The target is a PilZ domain-containing protein from a Candidatus Fermentithermobacillaceae bacterium, possibly one domain of it: MTRNDDTQRRRDYRSSAAYPVWYRDLRSVEQDGEWIRSVSRDLSGGGVCIQMPDAPPVQRKPGDLLEVQVVVPPTPVFAIAEVVRVFQDDSGAWYAGVMFASIDAGDRDRIVSAVLREGVKNR

The starting binder is a nanobody, numbered sequentially rather than by an antibody scheme: QVQLVESGGGLVQAGGSLRLSCAASGSISSNANVGWYRQAPGKQRELVAAIFGGGATWYADSVKGRFTLSRDNAKNTVYLQMNSLKPEDTAVYYCNVLSYGGYWGQGTQVTVSS

Predicted starting complex, target first:
């Protein structure tokens, strides 16, 4: 396994811990600039699965773009994310899985570090 | 709280160019993520370009290839170079910090006549 493969495996590691996630539609920012506040179902260096408080989210489909902030120490990480799936769980809650389409490399590393730190704590 | 002040707007004919400036009015990290948004009359505000602290950029498809972001850390200023302007680019342009706590300024009007 090469060094690039190990880096990708670290980016792919997922935490099921709930991280605060703020999001808004990239093309329809409300006049107040309000962020919708929710939580992650899972989080990795490659993306986040966000609980959608607005149901049904028929307006959200694969390919849609969002502004996303993932709250990890010391400050939230901003990304531009692409919706890759929308689904409902057995309780009826809606989720969007999004991939980070644009994210600062250092900020991605902060997410990876936070997620790996949580994995060690929860062993 | 820090405010970003937009300038450089004006009236220009289609095909022309403008350069917008986004200057911090107070102390701000030179590594802040900064976005340019625009709002046309009767429409919602939209993100059109972003420059990240590490230097990476993102552009909406509607402006890609025509708009270019740059940062001058010595002047604490982000620039948006807008080339090949179209009437559809007519809007008030705002810059904002892409992290929590950003503010909306008054913006700078860009009007592109056909």
């Amino acid at each position: 396994m090469t060094r690039n493969d190990d880096t990708q495996r670290r980016r792919d590691y997922r935490s099921s811990a709930a991280y605060p996630v703020w999001y808004r539609d990239l093309r329809s920012v409300e006049q107040d600039g309000e962020w919708i506040r929710s939580v992650s179902r899972d989080l990795s260096g490659g993306g986040v699965c966000i609980q959608m408080p607005d149901a049904p989210p028929v307006q959200r489909k694969p390919g849609d773009l969002l502004e996303v902030q993932v709250v990890v120490p010391p400050t939230p990480v901003f990304a531009i994310a692409e919706v890759v799936r929308v689904f409902q769980d057995d309780s009826g809650a809606w989720y969007a899985g999004v991939m980070f389409a644009s994210i600062d490399a250092g900020d991605r590393d902060r997410i990876v570090s936070a997620v790996l730190r949580e994995g060690v704590k929860n062993r | 709280q820090v405010q970003l002040v937009e300038s450089g707007g004006g009236l220009v004919q289609a095909g022309g160019s403008l350069r917008l400036s986004c200057a911090a009015s107070g102390s701000i990290s030179s590594n802040a993520n900064v976005g340019w948004y625009r709002q046309a009359p009767g429409k919602q505000r939209e993100l059109v370009a972003a420059i990240f602290g590490g230097g990476a950029t993102w552009y909406a498809d509607s402006v890609k290839g025509r708009f270019t972001l740059s940062r001058d850390n010595a002047k604490n200023t982000v620039y948006l170079q807008m080339n090949s302007l179209k009437p559809e680019d007519t809007a008030v342009y705002y810059c904002n910090v892409l992290s929590y706590g950003g503010y909306w300024g008054q913006g700078t009007q860009v009007t592109v006549s056909s």

The site includes target strand residues R24, E67, F78, I80 and S102, a helical stretch around L26 and V29, and loop residues D32 and D104. None of these binders has been made or tested; all structures and binding effects are predictions. Each trial mutates the working design, the best binder so far, and is compared with it.

What happens with F to I at position 52, G to R at 54, S to M at 99 and Y to W at 100?

Prediction: A large loss. Binder F52, in CDR2, rests against target F78 and S102 to D104, while the backbones of binder G54 and Y100 hydrogen-bond to target D104 and Q69. The variant has no reliable placement, and no single mutation can be blamed.

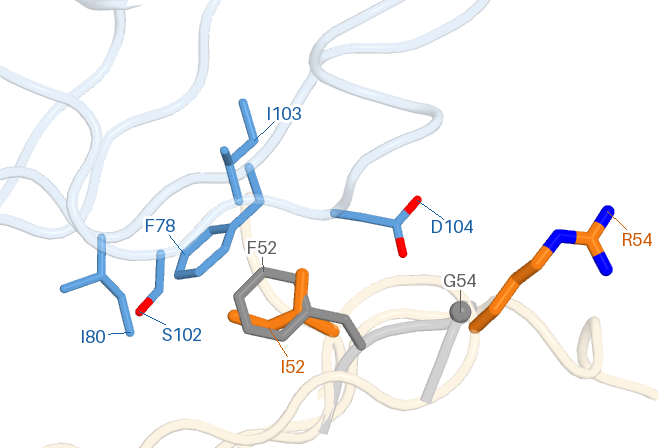
F to I at 52 and G to R at 54, overlaid on the earlier pose near target F78 and D104, with old side chains gray, new ones orange and target residues blue. Dashes in these pictures mark polar contacts in a single prediction; the discussion ignores those that don't recur across predictions.

What about F to Y at position 52 alone?

Prediction: This is severely damaging, and the complex becomes uncertain. Tyrosine adds only a hydroxyl, so the space beside target F78 and I103 may lack room or a partner for that polar group.

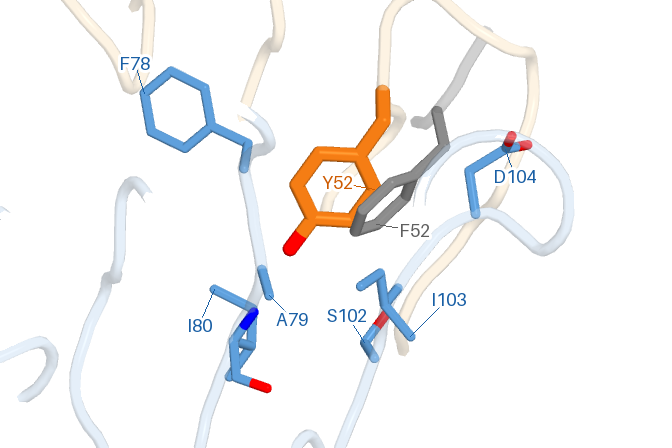
F to Y at 52 beside target F78, I103 and D104.

How does the binder fare with G to Y at position 53, W to Y at 58, S to D at 99 and Y to P at 100?

Prediction: The set is very harmful, leaving no dependable binding arrangement. Binder W58 covers target L26, I80 and S102, and tyrosine offers less hydrophobic surface. Proline also restricts the CDR3 backbone, so several causes are plausible.

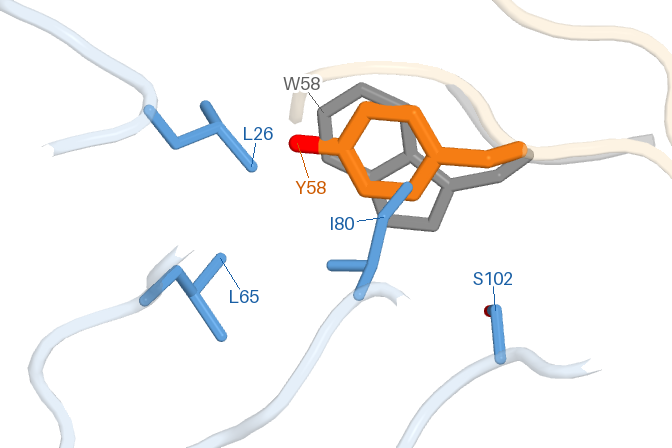
W to Y at 58, overlaid on the earlier pose near target L26 and I80.

What follows from F to Y at position 52, W to Y at 58, L to S at 98 and Y to W at 100?

Prediction: Another large loss, with no credible docking. Binder L98 lies against target F78, a greasy contact that serine is poorly suited to replace. However, Y52 is damaging even alone, so the other mutations cannot be judged.

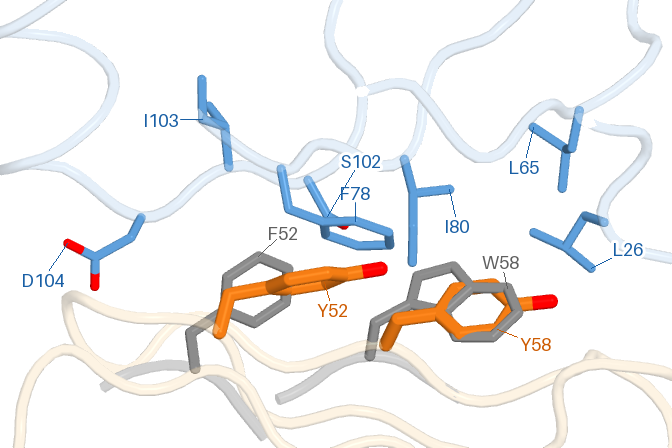
F to Y at 52 and W to Y at 58, overlaid on the earlier pose near target F78 and I80.

Suppose we combine F to E at position 52, L to V at 98, S to T at 99 and Y to Q at 100?

Prediction: The combination is strongly damaging, and its placement unresolved. Glutamate would put a negative charge near target F78 and the acidic D104, while valine shortens another contact with F78. Either could contribute.

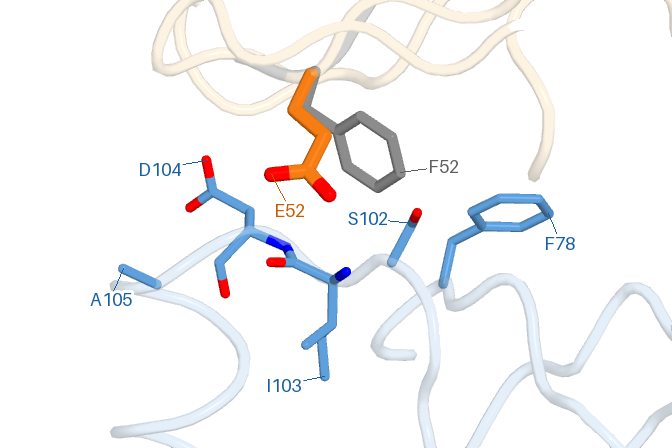
F to E at 52, overlaid on the earlier pose near target F78 and D104.

What comes of N to S at position 33, F to L at 52, L to R at 98 and S to Q at 99?

Prediction: A clear loss. The binder shifts, and its L52 keeps only the contact with target F78. Binder R98 forms a salt bridge with target E67 but sits near the like-charged R24. Framework hydrogen bonds to target R24 and V29 disappear, and these costs may outweigh the new ion pair.

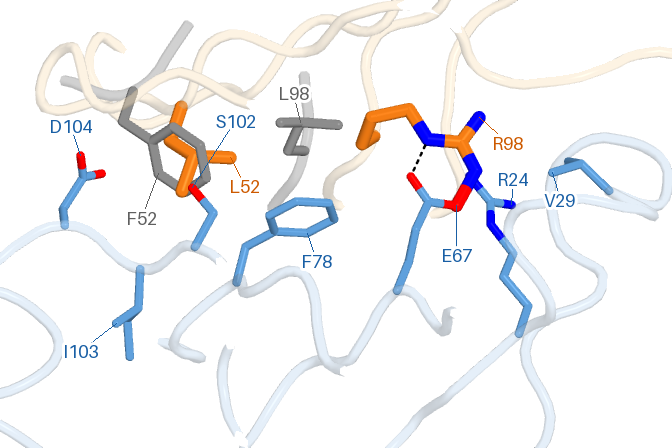
L to R at 98 and F to L at 52, with target R24, E67 and F78.

What does Y to S at position 100 do by itself?

Prediction: It is very harmful, and no trustworthy complex emerges. Binder Y100 leans on target W22 and bonds to Q69 through its backbone. Serine retains the backbone groups, which suggests that side-chain bulk or hydrophobicity matters in this design.

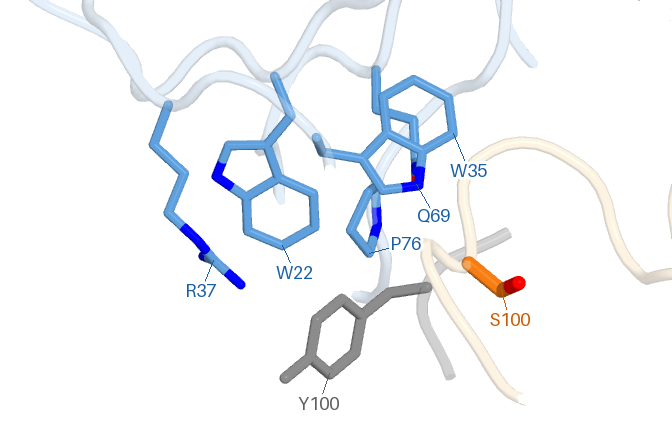
Y to S at 100, overlaid on the earlier pose near target W22 and Q69.

How about G to Y at position 54?

Prediction: The loss is large, with the binder's location left in doubt. Binder G54 hydrogen-bonds through its backbone to target D104. Glycine allows close approach and unusual backbone angles, and an aromatic side chain may prevent both.

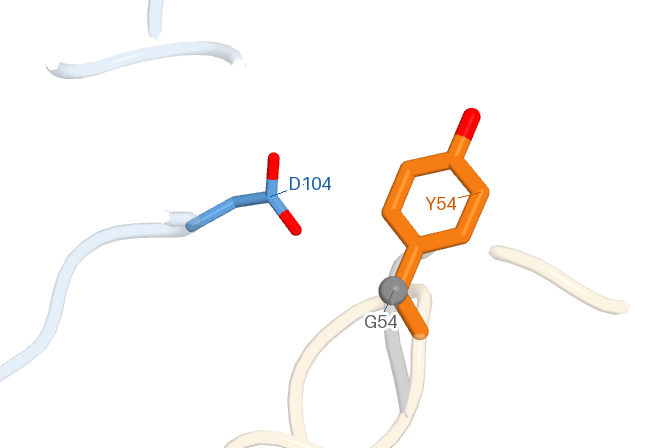
G to Y at 54 beside target D104.

And G to H at position 54?

Prediction: This too is severely damaging. Histidine could in principle hydrogen-bond to target D104, yet no convincing interface forms. Together with the tyrosine result, this suggests that the CDR2 loop needs glycine's compactness or flexibility.

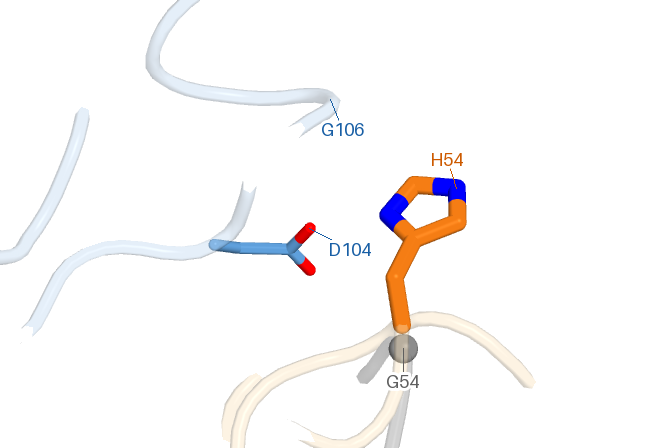
G to H at 54 near target D104 and G106.

What is the effect of N to I at position 33?

Prediction: A large loss, without a settled binding mode. Binder N33, in CDR1, only grazes target F78 and D107, so its contacts do not explain the result.

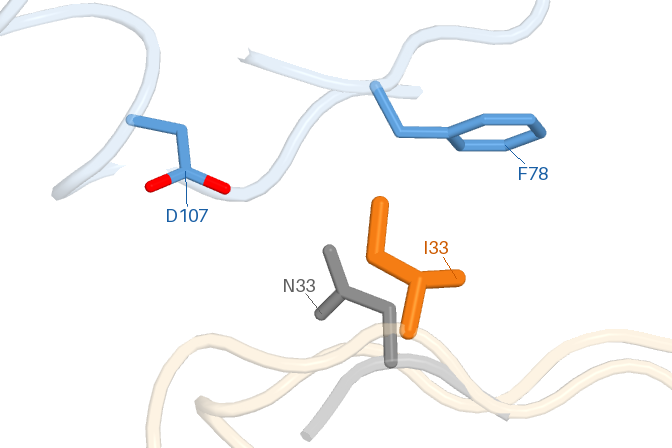
N to I at 33, overlaid on the earlier pose near target F78 and D107.

What happens with F to L at position 52, N to Y at 96, S to A at 99 and Y to L at 100?

Prediction: The set is advantageous and becomes the working design. Binder L52 keeps all of phenylalanine's partners. Binder Y96 reaches target Q31 and hydrogen-bonds to D32, where asparagine made no lasting contact. Binder A99 meets target F78 and bonds through its backbone to E67, while L100 merely brushes target R24.

The binder also shifts. Its G55 and A56 gain backbone hydrogen bonds to target D104, and its Y37 loses bonds to target R24 and E67. The gain belongs to all four mutations together, especially as L52 also appears in an earlier losing set.

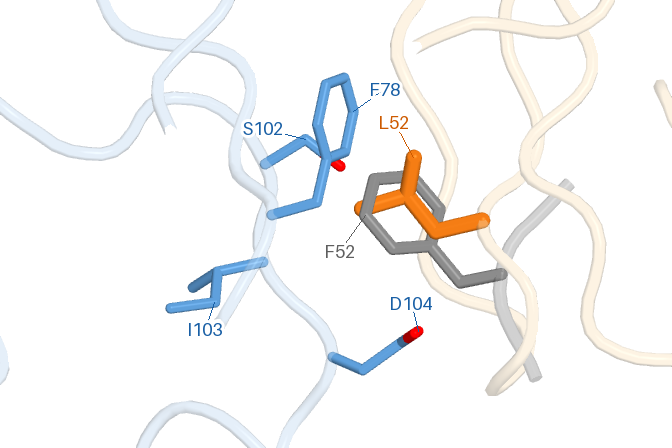
F to L at 52 with target F78, S102, I103 and D104.

What does A to G at position 56 do to this design?

Prediction: It is strongly harmful, and the docking becomes unreliable. Binder A56 nestles against target D104 and bonds to it through the backbone. Removing the methyl group probably costs contact and loosens the loop.

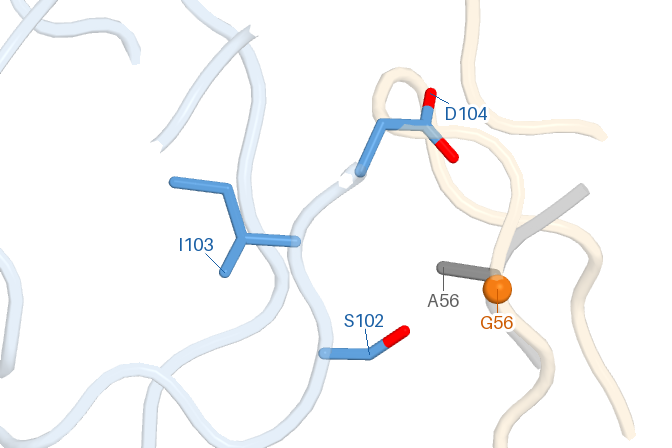
A to G at 56, overlaid on the earlier pose near target D104.

What about N to V at position 33?

Prediction: A large loss, with no clear placement. Binder N33 now rests against target F78, which might seem to invite a hydrophobic residue. But valine, like isoleucine, branches close to the backbone and may disturb the loop's shape.

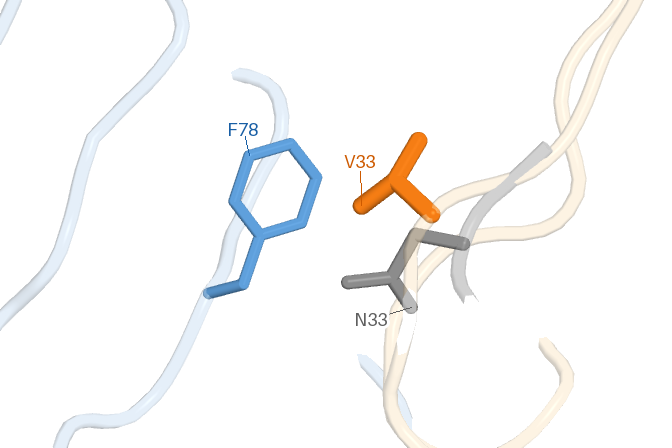
N to V at 33, overlaid on the earlier pose near target F78.

How do L to I at position 52, G to E at 55, A to L at 56 and G to N at 101 fare?

Prediction: Together they are very damaging. The binder moves, taking I52 to target I80 and A101. Binder positions 54 to 56 all lose their bonds to target D104, and E55 and N101 find no steady partner. Crowding or charge repulsion near D104 could be responsible.

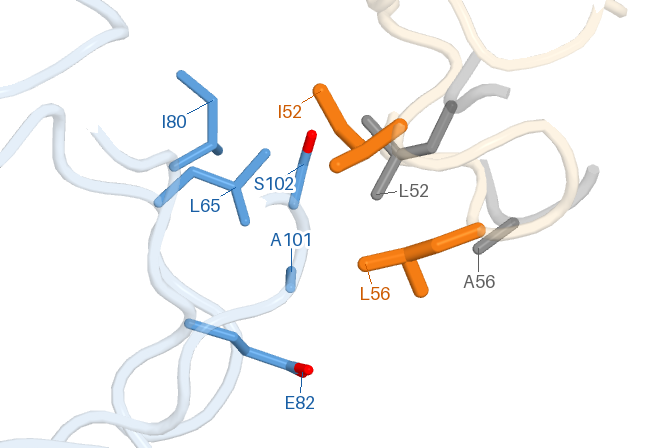
L to I at 52 and A to L at 56, with the old binder overlaid on the new pose near target I80 and A101.

What follows from Y to H at position 96?

Prediction: The mutation is helpful and is carried forward. Binder H96 keeps the hydrogen bond to target D32 while giving up contact with Q31. The smaller polar ring may suit the acidic partner better, though the contacts alone do not show why.

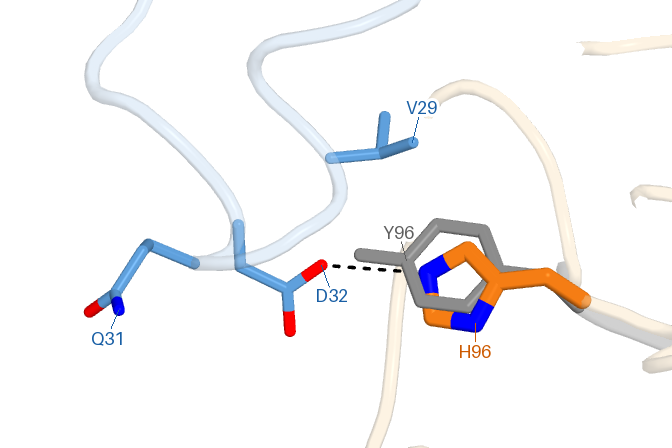
Y to H at 96 with target V29, Q31 and D32.

Suppose we try A to G at position 50, G to D at 54, L to Q at 98 and G to S at 102?

Prediction: A large loss results, with no dependable complex. Binder G54 and G102 make backbone bonds to target D104 and D32, and both would gain side chains. Glutamine also makes a contact with target F78 more polar. Their effects cannot be separated.

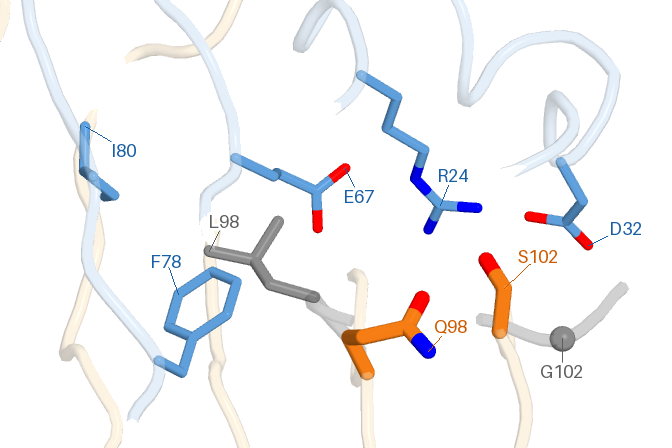
L to Q at 98 and G to S at 102, overlaid on the earlier pose near target F78 and D32.

What comes of L to W at position 52, A to N at 56, L to W at 98 and G to H at 101?

Prediction: The set is severely harmful and leaves the interface uncertain. Every replacement is larger, and two tryptophans take the place of leucines that both touch target F78. Overcrowding is a likely explanation.

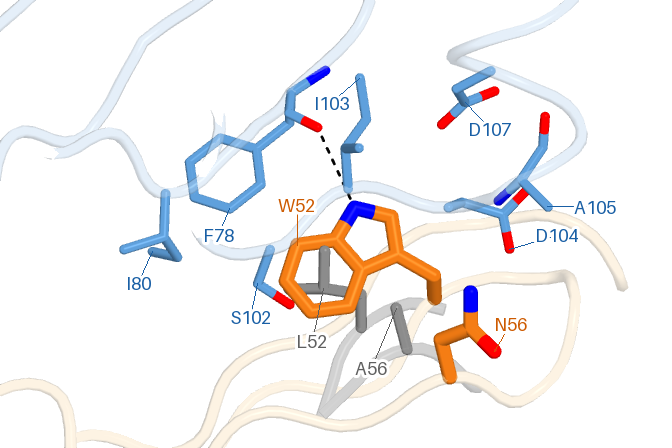
L to W at 52 and A to N at 56 near target F78 and D104.

What does G to P at position 53 do?

Prediction: It brings a large loss, and the binder has no convincing placement. Binder G53 hardly reaches target D104, but proline's rigid ring may distort the neighboring backbone that bonds to it.

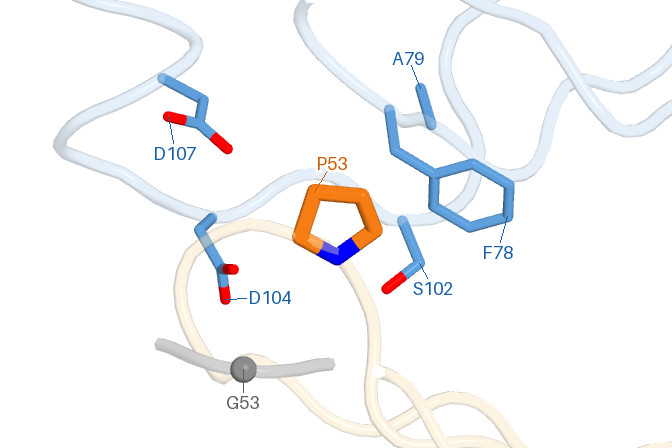
G to P at 53, overlaid on the earlier pose near target F78 and D104.

The best design overall carries F to L at position 52, N to H at 96, S to A at 99 and Y to L at 100. It is predicted to improve on the start, with moderate confidence in its interface: QVQLVESGGGLVQAGGSLRLSCAASGSISSNANVGWYRQAPGKQRELVAAILGGGATWYADSVKGRFTLSRDNAKNTVYLQMNSLKPEDTAVYYCHVLALGGYWGQGTQVTVSS

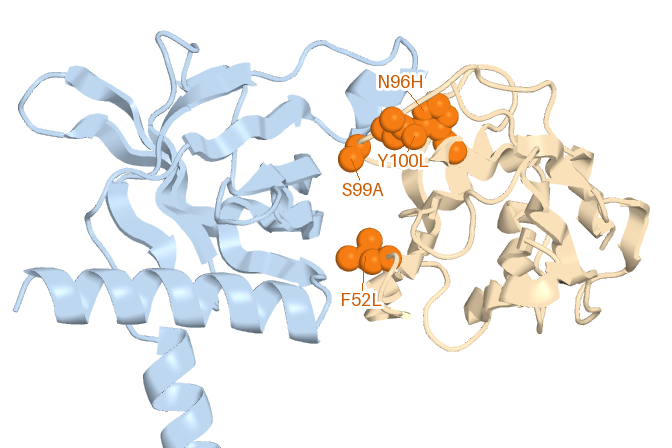
The final complex, with the target pale blue, the binder pale orange and side chains that differ from the start as orange spheres.

The predictions favor a binder that meets target D104 and S102 with backbone hydrogen bonds from CDR2 positions 54 to 57, keeping glycines at 53 to 55 and alanine at 56. Target F78 is surrounded by binder N33, L52, L98 and A99, mostly small or medium nonpolar side chains, while binder W58 covers target L65 and I80. Histidine is favored over tyrosine at binder position 96, facing target D32. The backbone of binder A99 engages target R24 and E67, and framework Y37, L47 and W104 hold the target's helical stretch.

The predictions most directly disfavor tyrosine at binder position 52, proline at 53, aromatic rings at 54, glycine at 56, valine or isoleucine at 33 and, in the starting design, serine at 100.